The target was a Rap1a immunity protein domain-containing protein from Brevundimonas. Its binding site was almost entirely helical, with aliphatic and aromatic side chains set among glycines, glutamines and a few charged residues.

Target sequence: MILAAMMATALLGADLSDMPTESAADLQCMGLLAVAIDDPAASEELKQQYTGGMMYYLGRLEGRDPARNWIGRMLEYTDSTPVQQVRSHSQRCGQELIAKGQEIFTQLDRQP

The starting design, a 78-residue helical minibinder: SELEEILELIEEFAETAKEEGAEELYEALKEIADDVEEAIENVDELSDDEIAAVIVEASVRAFGAYLQHMRRKLAKKQ

The two are predicted to dock like this:
Amino acid sequence: MILAAMMATALLGADLSDMPTESAADLQCMGLLAVAIDDPAASEELKQQYTGGMMYYLGRLEGRDPARNWIGRMLEYTDSTPVQQVRSHSQRCGQELIAKGQEIFTQLDRQP
Amino acid sequence: SELEEILELIEEFAETAKEEGAEELYEALKEIADDVEEAIENVDELSDDEIAAVIVEASVRAFGAYLQHMRRKLAKKQ
């Protein structure tokens, strides 16, 4: 057993091991958007759009566990995670948001 | 690349919007795609963090454009 590698993996896993895998994935995307809001280059309009994306993920999280303080948990995650690691989820989260928008738009035009 | 994958998704969404006659959604998605294309043209000047920021920004704007499309449809039903 490589103790140092397991400690690093356990630290990253322990940060979100208090929740189901699907919730951890959504929390990571909400945290990514929270970091994006802190970018001083972001316009007020863009910050409003980031907030909208955060509310999408918050809704998913609360849909699974409505009693938990997900905003507080997200802040713990972003405070304890290097920003480069938070941003490492950008491709997955971005593809998810684009795909969701297109999926729903396409479904509205189907004749089921 | 990550930027090219995001661009492809946005362009596919834009073409679907155009085919369905959602002109305002199409225009918004094309504007976002143009911005991603500009980032691709300048990718050598971007750090990994800047690339991630472009992806997040474009994705959120695309989702926001869809939400505005839905709001327009709901207002039309009243």

The binder faced the site mainly with its first and third helices. Each mutant was made from, and compared with, the best design so far, called the baseline. All structures and effects were computed, not measured, and came from comparing predicted interfaces.

## Histidine at 55

The first mutant had histidine in place of Ile55, a third-helix residue that rested against the target's Ser90. The takeaway was that predicted binding deteriorated sharply. No reliable bound arrangement emerged, so there were no new contacts to examine. A polar ring may have been a poor replacement for a branched hydrocarbon here.

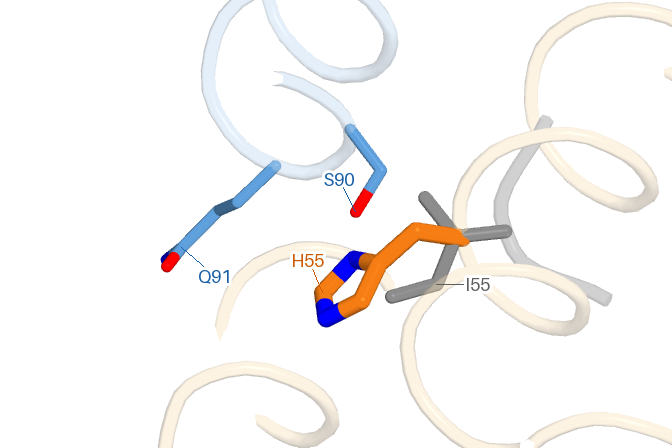
Histidine (orange) in place of Ile55 (gray), with the target's Ser90 and Gln91 (blue). The close-ups each come from a single predicted structure, whose polar contacts are dashed; some don't hold up in repeat predictions, and the text doesn't count them.

## Tyrosine at 61, leucine at 63

Tyrosine in place of Arg61 came with leucine in place of Phe63. The arginine had touched the target's Leu46, and the phenylalanine its Tyr56, Leu97 and Gly101. This pair hurt predicted binding and left the binder's placement uncertain. Loss of the broad aromatic face at 63 was a plausible cause, though the two substitutions could not be separated.

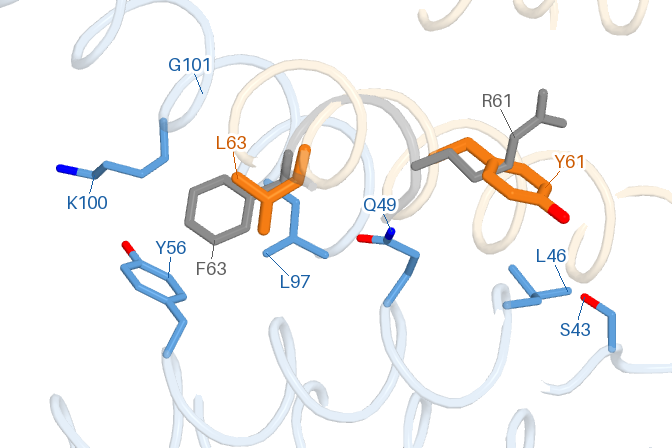
Tyrosine in place of Arg61 and leucine in place of Phe63, with the target's Leu46, Tyr56, Leu97 and Gly101.

## Alanine at 60

Alanine went in place of Val60, which lay midway along the third helix against the target's Gln49 and Tyr50. The substitution greatly improved predicted binding, and this mutant became the baseline. Alanine kept both partners despite having two fewer methyl groups. Valine had probably crowded a close approach between helices, and alanine's greater preference for helical structure may also have helped.

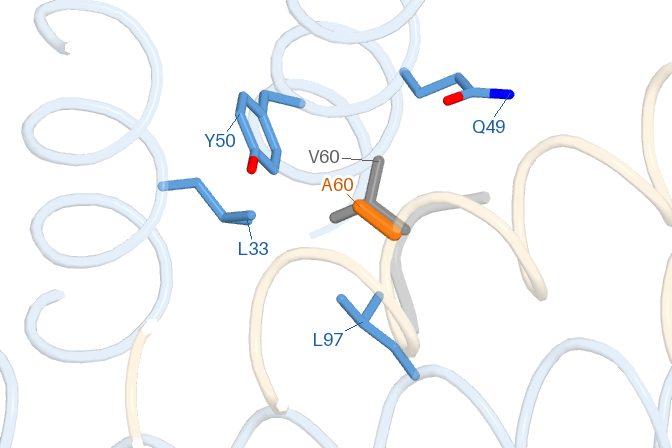
Alanine in place of Val60, with the target's Leu33, Gln49, Tyr50 and Leu97.

## Serine at 9

In the first helix, serine was put in place of Leu9, which had leaned on the target's Gln95 and Ile98. For this binder, the substitution was predicted to be about neutral, and it was not kept. Serine still touched Ile98 and formed a hydrogen bond to Gln95, while the binder's Glu5 now bonded to that glutamine through a backbone contact. The polar interaction may have offset the smaller nonpolar surface.

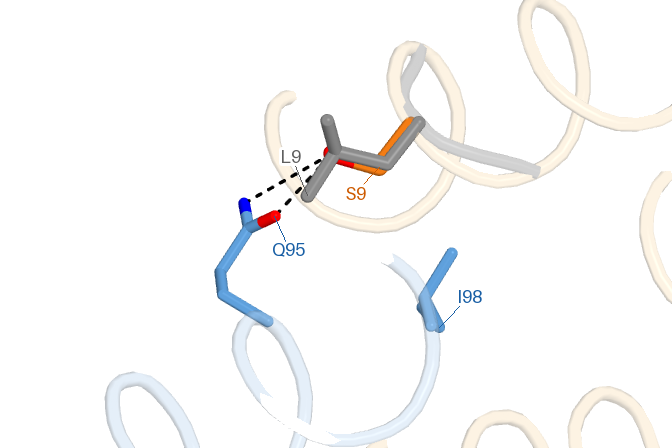
Serine in place of Leu9, with the target's Gln95 and Ile98.

## Leucine at 2

Leucine stood in place of Glu2, which met the target's Gln91 near the start of the first helix. According to the prediction, this mutant bound worse than the baseline. Leucine retained the contact and added a backbone hydrogen bond, and the binder's Glu19 and Glu20 reached the target's Arg110, the former by a salt bridge. These gains did not explain the decline.

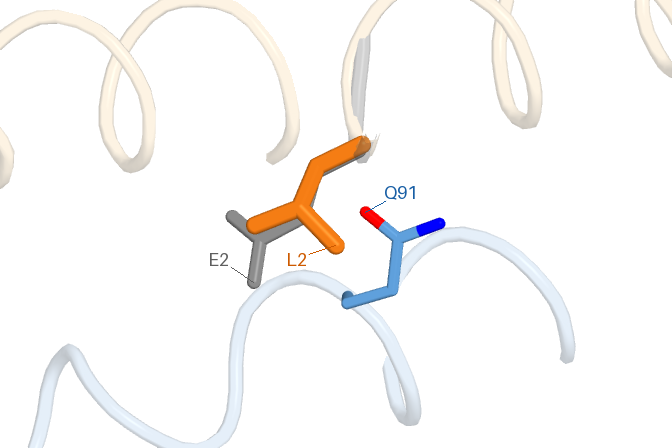
Leucine in place of Glu2, with the target's Gln91.

## Isoleucine at 63

This mutant carried isoleucine in place of Phe63, whose ring lay among the target's Gly52, Tyr56, Leu97 and Gly101. The upshot was that modelled binding deteriorated. Isoleucine reached only Leu97, and the binder's Leu9 parted from the target's Ile98. Glycines leave shallow hollows on a helix, which a flat ring probably filled better than a short, branched chain.

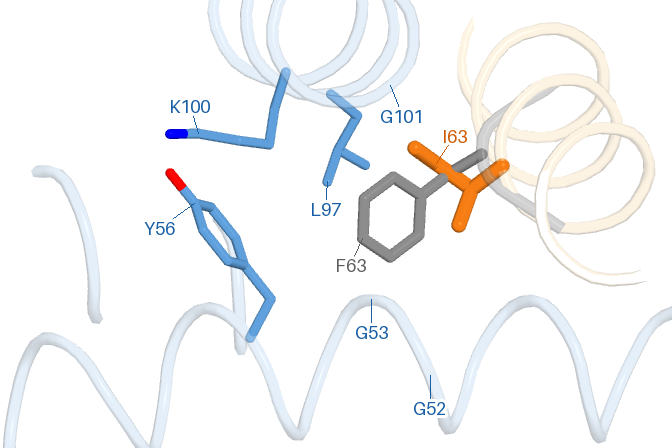
Isoleucine in place of Phe63, with the target's Gly52, Tyr56, Leu97 and Gly101.

## Glutamine at 64

Next came glutamine in place of Gly64, which had only grazed the target's Gln49. It hurt binding in the prediction. The new side chain settled against Gln49, but the binder's Arg61 lost touch with the target's Leu46. That exchange may have cost more than it returned.

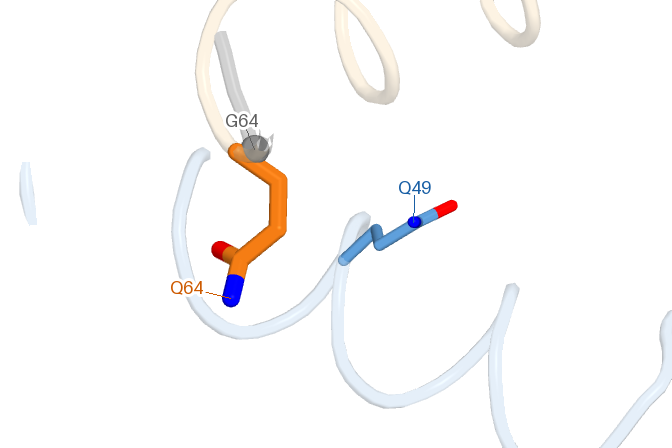
Glutamine in place of Gly64, with the target's Gln49.

## Tryptophan at 57, tyrosine at 63

Tryptophan in place of Glu57 was combined with tyrosine in place of Phe63. The glutamate had touched the target's Leu46, and the phenylalanine its Gly52, Tyr56, Leu97 and Gly101. Together the substitutions weakened computed binding.

Tryptophan stayed on Leu46, while tyrosine traded the target's Gly52 and Tyr56 for Gly53. The binder's Ser59 lost its hydrogen bond to the backbone of the target's Gly94, and the binder's Ala60 left the target's Gln49. Added bulk may have shifted the third helix.

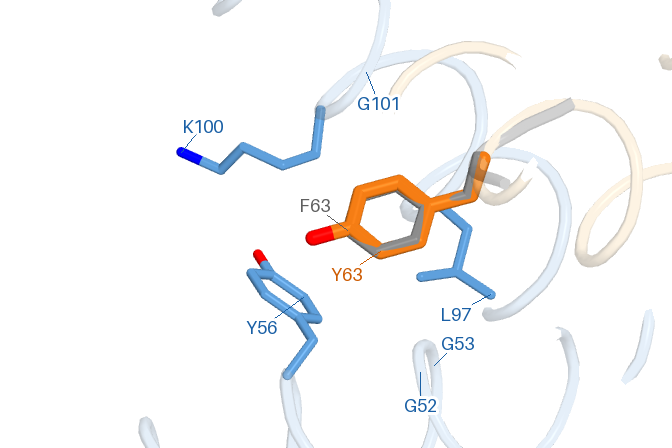
Tyrosine in place of Phe63, with the target's Gly52, Gly53, Tyr56, Leu97 and Gly101.

## Tryptophan at 57

Tryptophan in place of Glu57, the neighbour of the target's Leu46, was then tested alone. For this binder, it hindered predicted binding. The ring again met Leu46, and the binder's Ala60 again left the target's Gln49, although the binder's Glu20 gained contact with the target's Arg110. Tryptophan thus sufficed for a decline, perhaps by propping the helices apart, which left the effect of tyrosine at 63 unresolved.

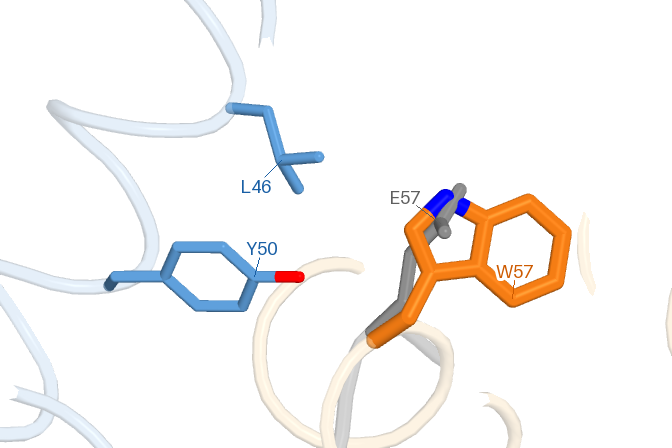
Tryptophan in place of Glu57, with the target's Leu46 and Tyr50.

## Valine at 53, arginine at 77

Valine in place of Ala53 accompanied arginine in place of Lys77. Neither original residue had made a consistent contact with the target. According to the prediction, the mutant bound better than the baseline, and both substitutions were carried forward. Valine reached the target's Arg87, whereas the new arginine found no lasting partner. Added packing at 53 was the likelier explanation, but neither substitution was tested alone.

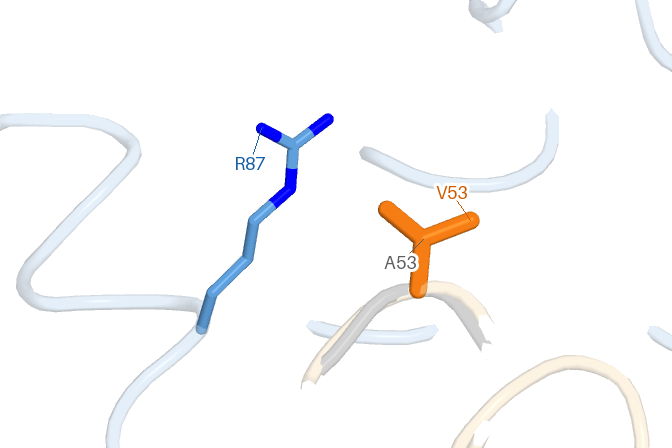
Valine in place of Ala53, with the target's Arg87.

## Alanine at 20

Alanine was set in place of Glu20, which bordered the target's Phe105 from the end of the first helix. On balance, predicted binding held roughly steady, and the baseline was retained. Alanine still touched Phe105, and the binder's Tyr66 picked up the target's Leu108. The glutamate's charge therefore seemed dispensable in this setting.

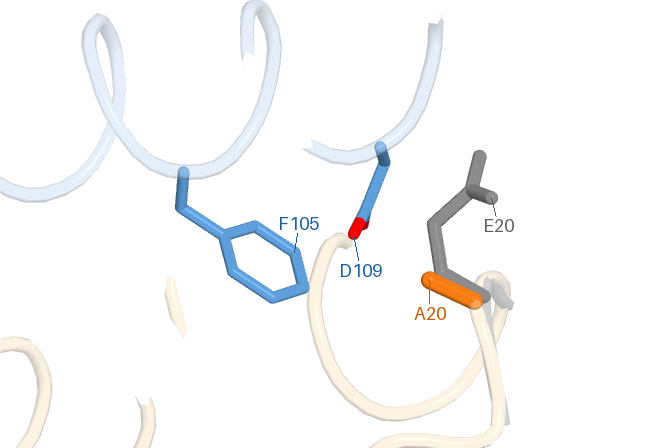
Alanine in place of Glu20, with the target's Phe105 and Asp109.

## Alanine at 9, leucine at 59

Here alanine in place of Leu9 was paired with leucine in place of Ser59. Leu9 had touched the target's Gln95 and Ile98, while Ser59 had sat against its Gly94 and Ile98, hydrogen-bonded to the glycine's backbone. The combination severely hurt modelled binding.

Alanine kept only Ile98. Leucine added the target's Leu97 but could not supply the hydrogen bond. Bonds from the binder's Glu2 and Glu5 to the target's Gln91 and Gln95, respectively, also disappeared. Since a small residue had been tolerated at 9, suspicion fell on crowding and the missing hydroxyl at 59, though this was not isolated.

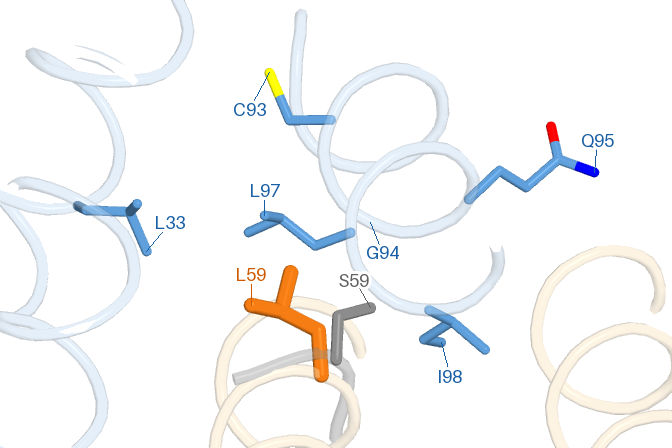
Leucine in place of Ser59, with the target's Gly94, Leu97 and Ile98.

## Tyrosine at 56

Tyrosine was introduced in place of Val56, which nestled among the target's Leu32, Tyr50 and Ser90. The substitution weakened predicted binding. The ring kept all those partners and extended to the target's Ala36 and Arg87. Its wider reach may have come at the price of strain in a space better suited to valine.

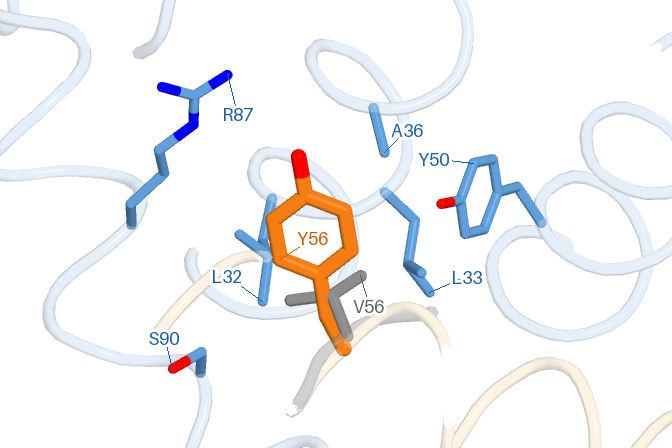
Tyrosine in place of Val56, with the target's Leu32, Ala36, Tyr50, Arg87 and Ser90.

## Tyrosine at 49, leucine at 56

This mutant had tyrosine in place of Asp49 and leucine in place of Val56. The aspartate had formed a salt bridge with the target's Arg87, and the valine had touched its Leu32, Tyr50 and Ser90. For this binder, the pair greatly hindered computed binding.

Tyrosine lay against Arg87 and hydrogen-bonded to the target's Asp39, while leucine exchanged Ser90 for the target's Leu33. The binder's Glu2 also lost its backbone hydrogen bond to the target's Gln91, and the binder's Arg61 left the target's Leu46. Loss of the charge pair may have compounded a poorer fit at 56.

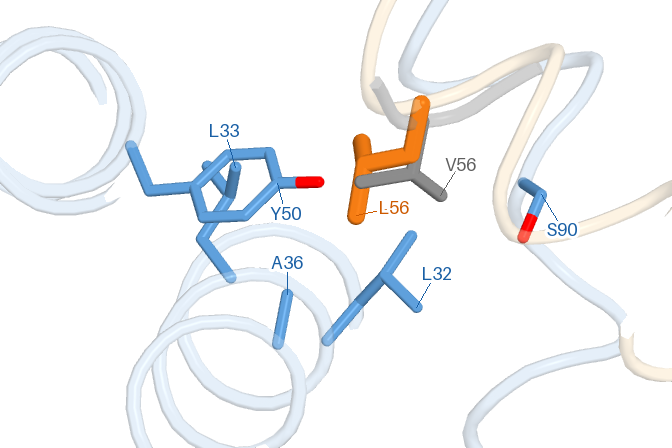
Leucine in place of Val56, with the target's Leu32, Leu33, Tyr50 and Ser90.

## Leucine at 56, serine at 57

Leucine in place of Val56 recurred, now with serine in place of Glu57. The valine had met the target's Leu32, Tyr50 and Ser90, and the glutamate its Leu46. The mutant was predicted to bind worse than the baseline. Leucine again swapped Ser90 for the target's Leu33, and serine touched both Leu46 and Tyr50. Every mutant enlarged at 56 had fared poorly, suggesting a size limit, although leucine was never tested alone.

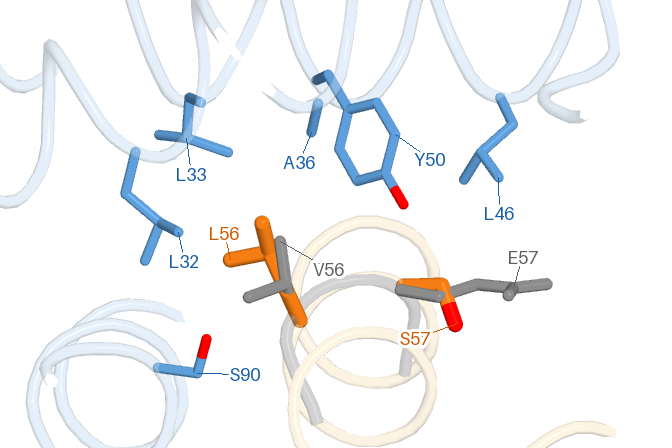
Leucine in place of Val56 and serine in place of Glu57, with the target's Leu32, Leu33, Leu46 and Tyr50.

## Glutamine at 66

Glutamine went in place of Tyr66, which lay across the target's Gly101, Ile104 and Phe105. The result was that predicted binding improved, and the mutant became the baseline. Glutamine kept the same partners. The binder's Lys73 gained contact with the target's Asp109, while the binder's Ala17 withdrew from Phe105. A slimmer, more flexible side chain may have let this end of the third helix settle more favorably.

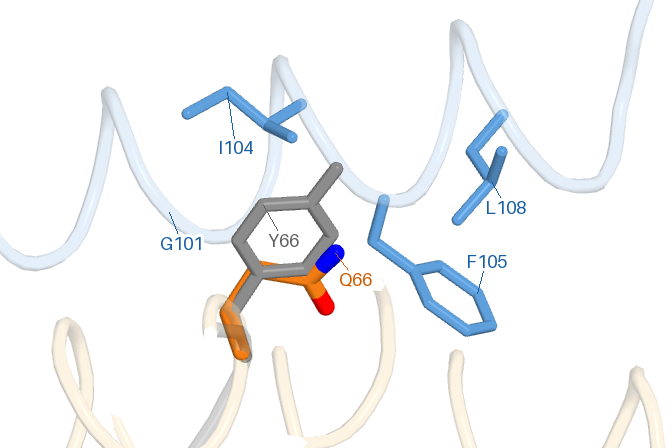
Glutamine in place of Tyr66, with the target's Gly101, Ile104, Phe105 and Leu108.

## Tyrosine at 64

Tyrosine was tried in place of Gly64, which had scarcely brushed the target's Gln49. It made little difference to modelled binding and was not kept. Tyrosine lay along the target's Gln48 and Gln49 and hydrogen-bonded to the former, but the binder's Ala60 and Arg61 both lost Gln49. As with glutamine here, new contacts displaced old ones, this time apparently in an even trade.

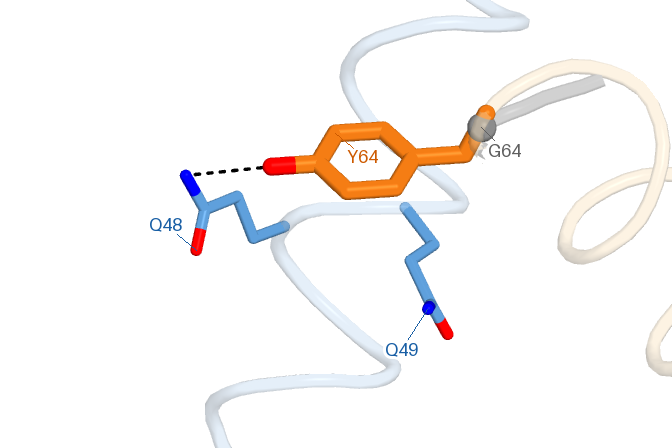
Tyrosine in place of Gly64, with the target's Gln48 and Gln49.

## The resulting design and the site's preferences

The best design carried valine in place of Ala53, alanine in place of Val60, glutamine in place of Tyr66 and arginine in place of Lys77. It was predicted to bind far better than the start, with a confidently modelled interface.

Its sequence: SELEEILELIEEFAETAKEEGAEELYEALKEIADDVEEAIENVDELSDDEIAVVIVEASARAFGAQLQHMRRKLAKRQ

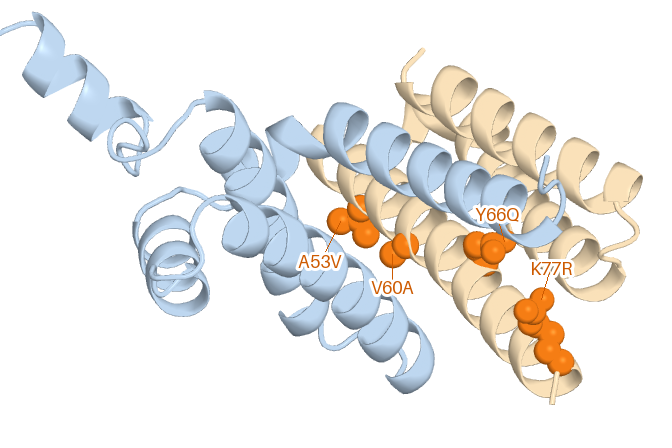
The final complex, with the target pale blue, the binder pale orange and the side chains that differ from the start as orange spheres.

The predictions favored a closely fitted third helix on the binder. Alanine at 60, facing the target's Gln49 and Tyr50, gave the largest gain. Valine was preferred at 56, phenylalanine at 63 in the target's glycine-lined hollow, and glutamine over tyrosine at 66. Paired substitutions gave less certain support to serine at 59 for bonding to the target's Gly94, and to aspartate at 49 and valine at 53 near its Arg87. In the final model, however, it was the binder's Ala52 that touched that arginine.

The binder's first helix completed the interface, with Ile6, Leu9 and Ile10 around the target's Ile98, Phe13 on the target's Phe105, and Glu5 and Thr16 hydrogen-bonded to target glutamines. Binder positions 9 and 20 tolerated smaller residues, and 64 tolerated tyrosine. The predictions disfavored leucine at 2, histidine at 55, tryptophan at 57 and glutamine at 64, along with mutants that had aliphatic residues at 63 or more bulk at 56 or 59. Overall, they favored side chains that fitted the available space over those that simply touched more of the target.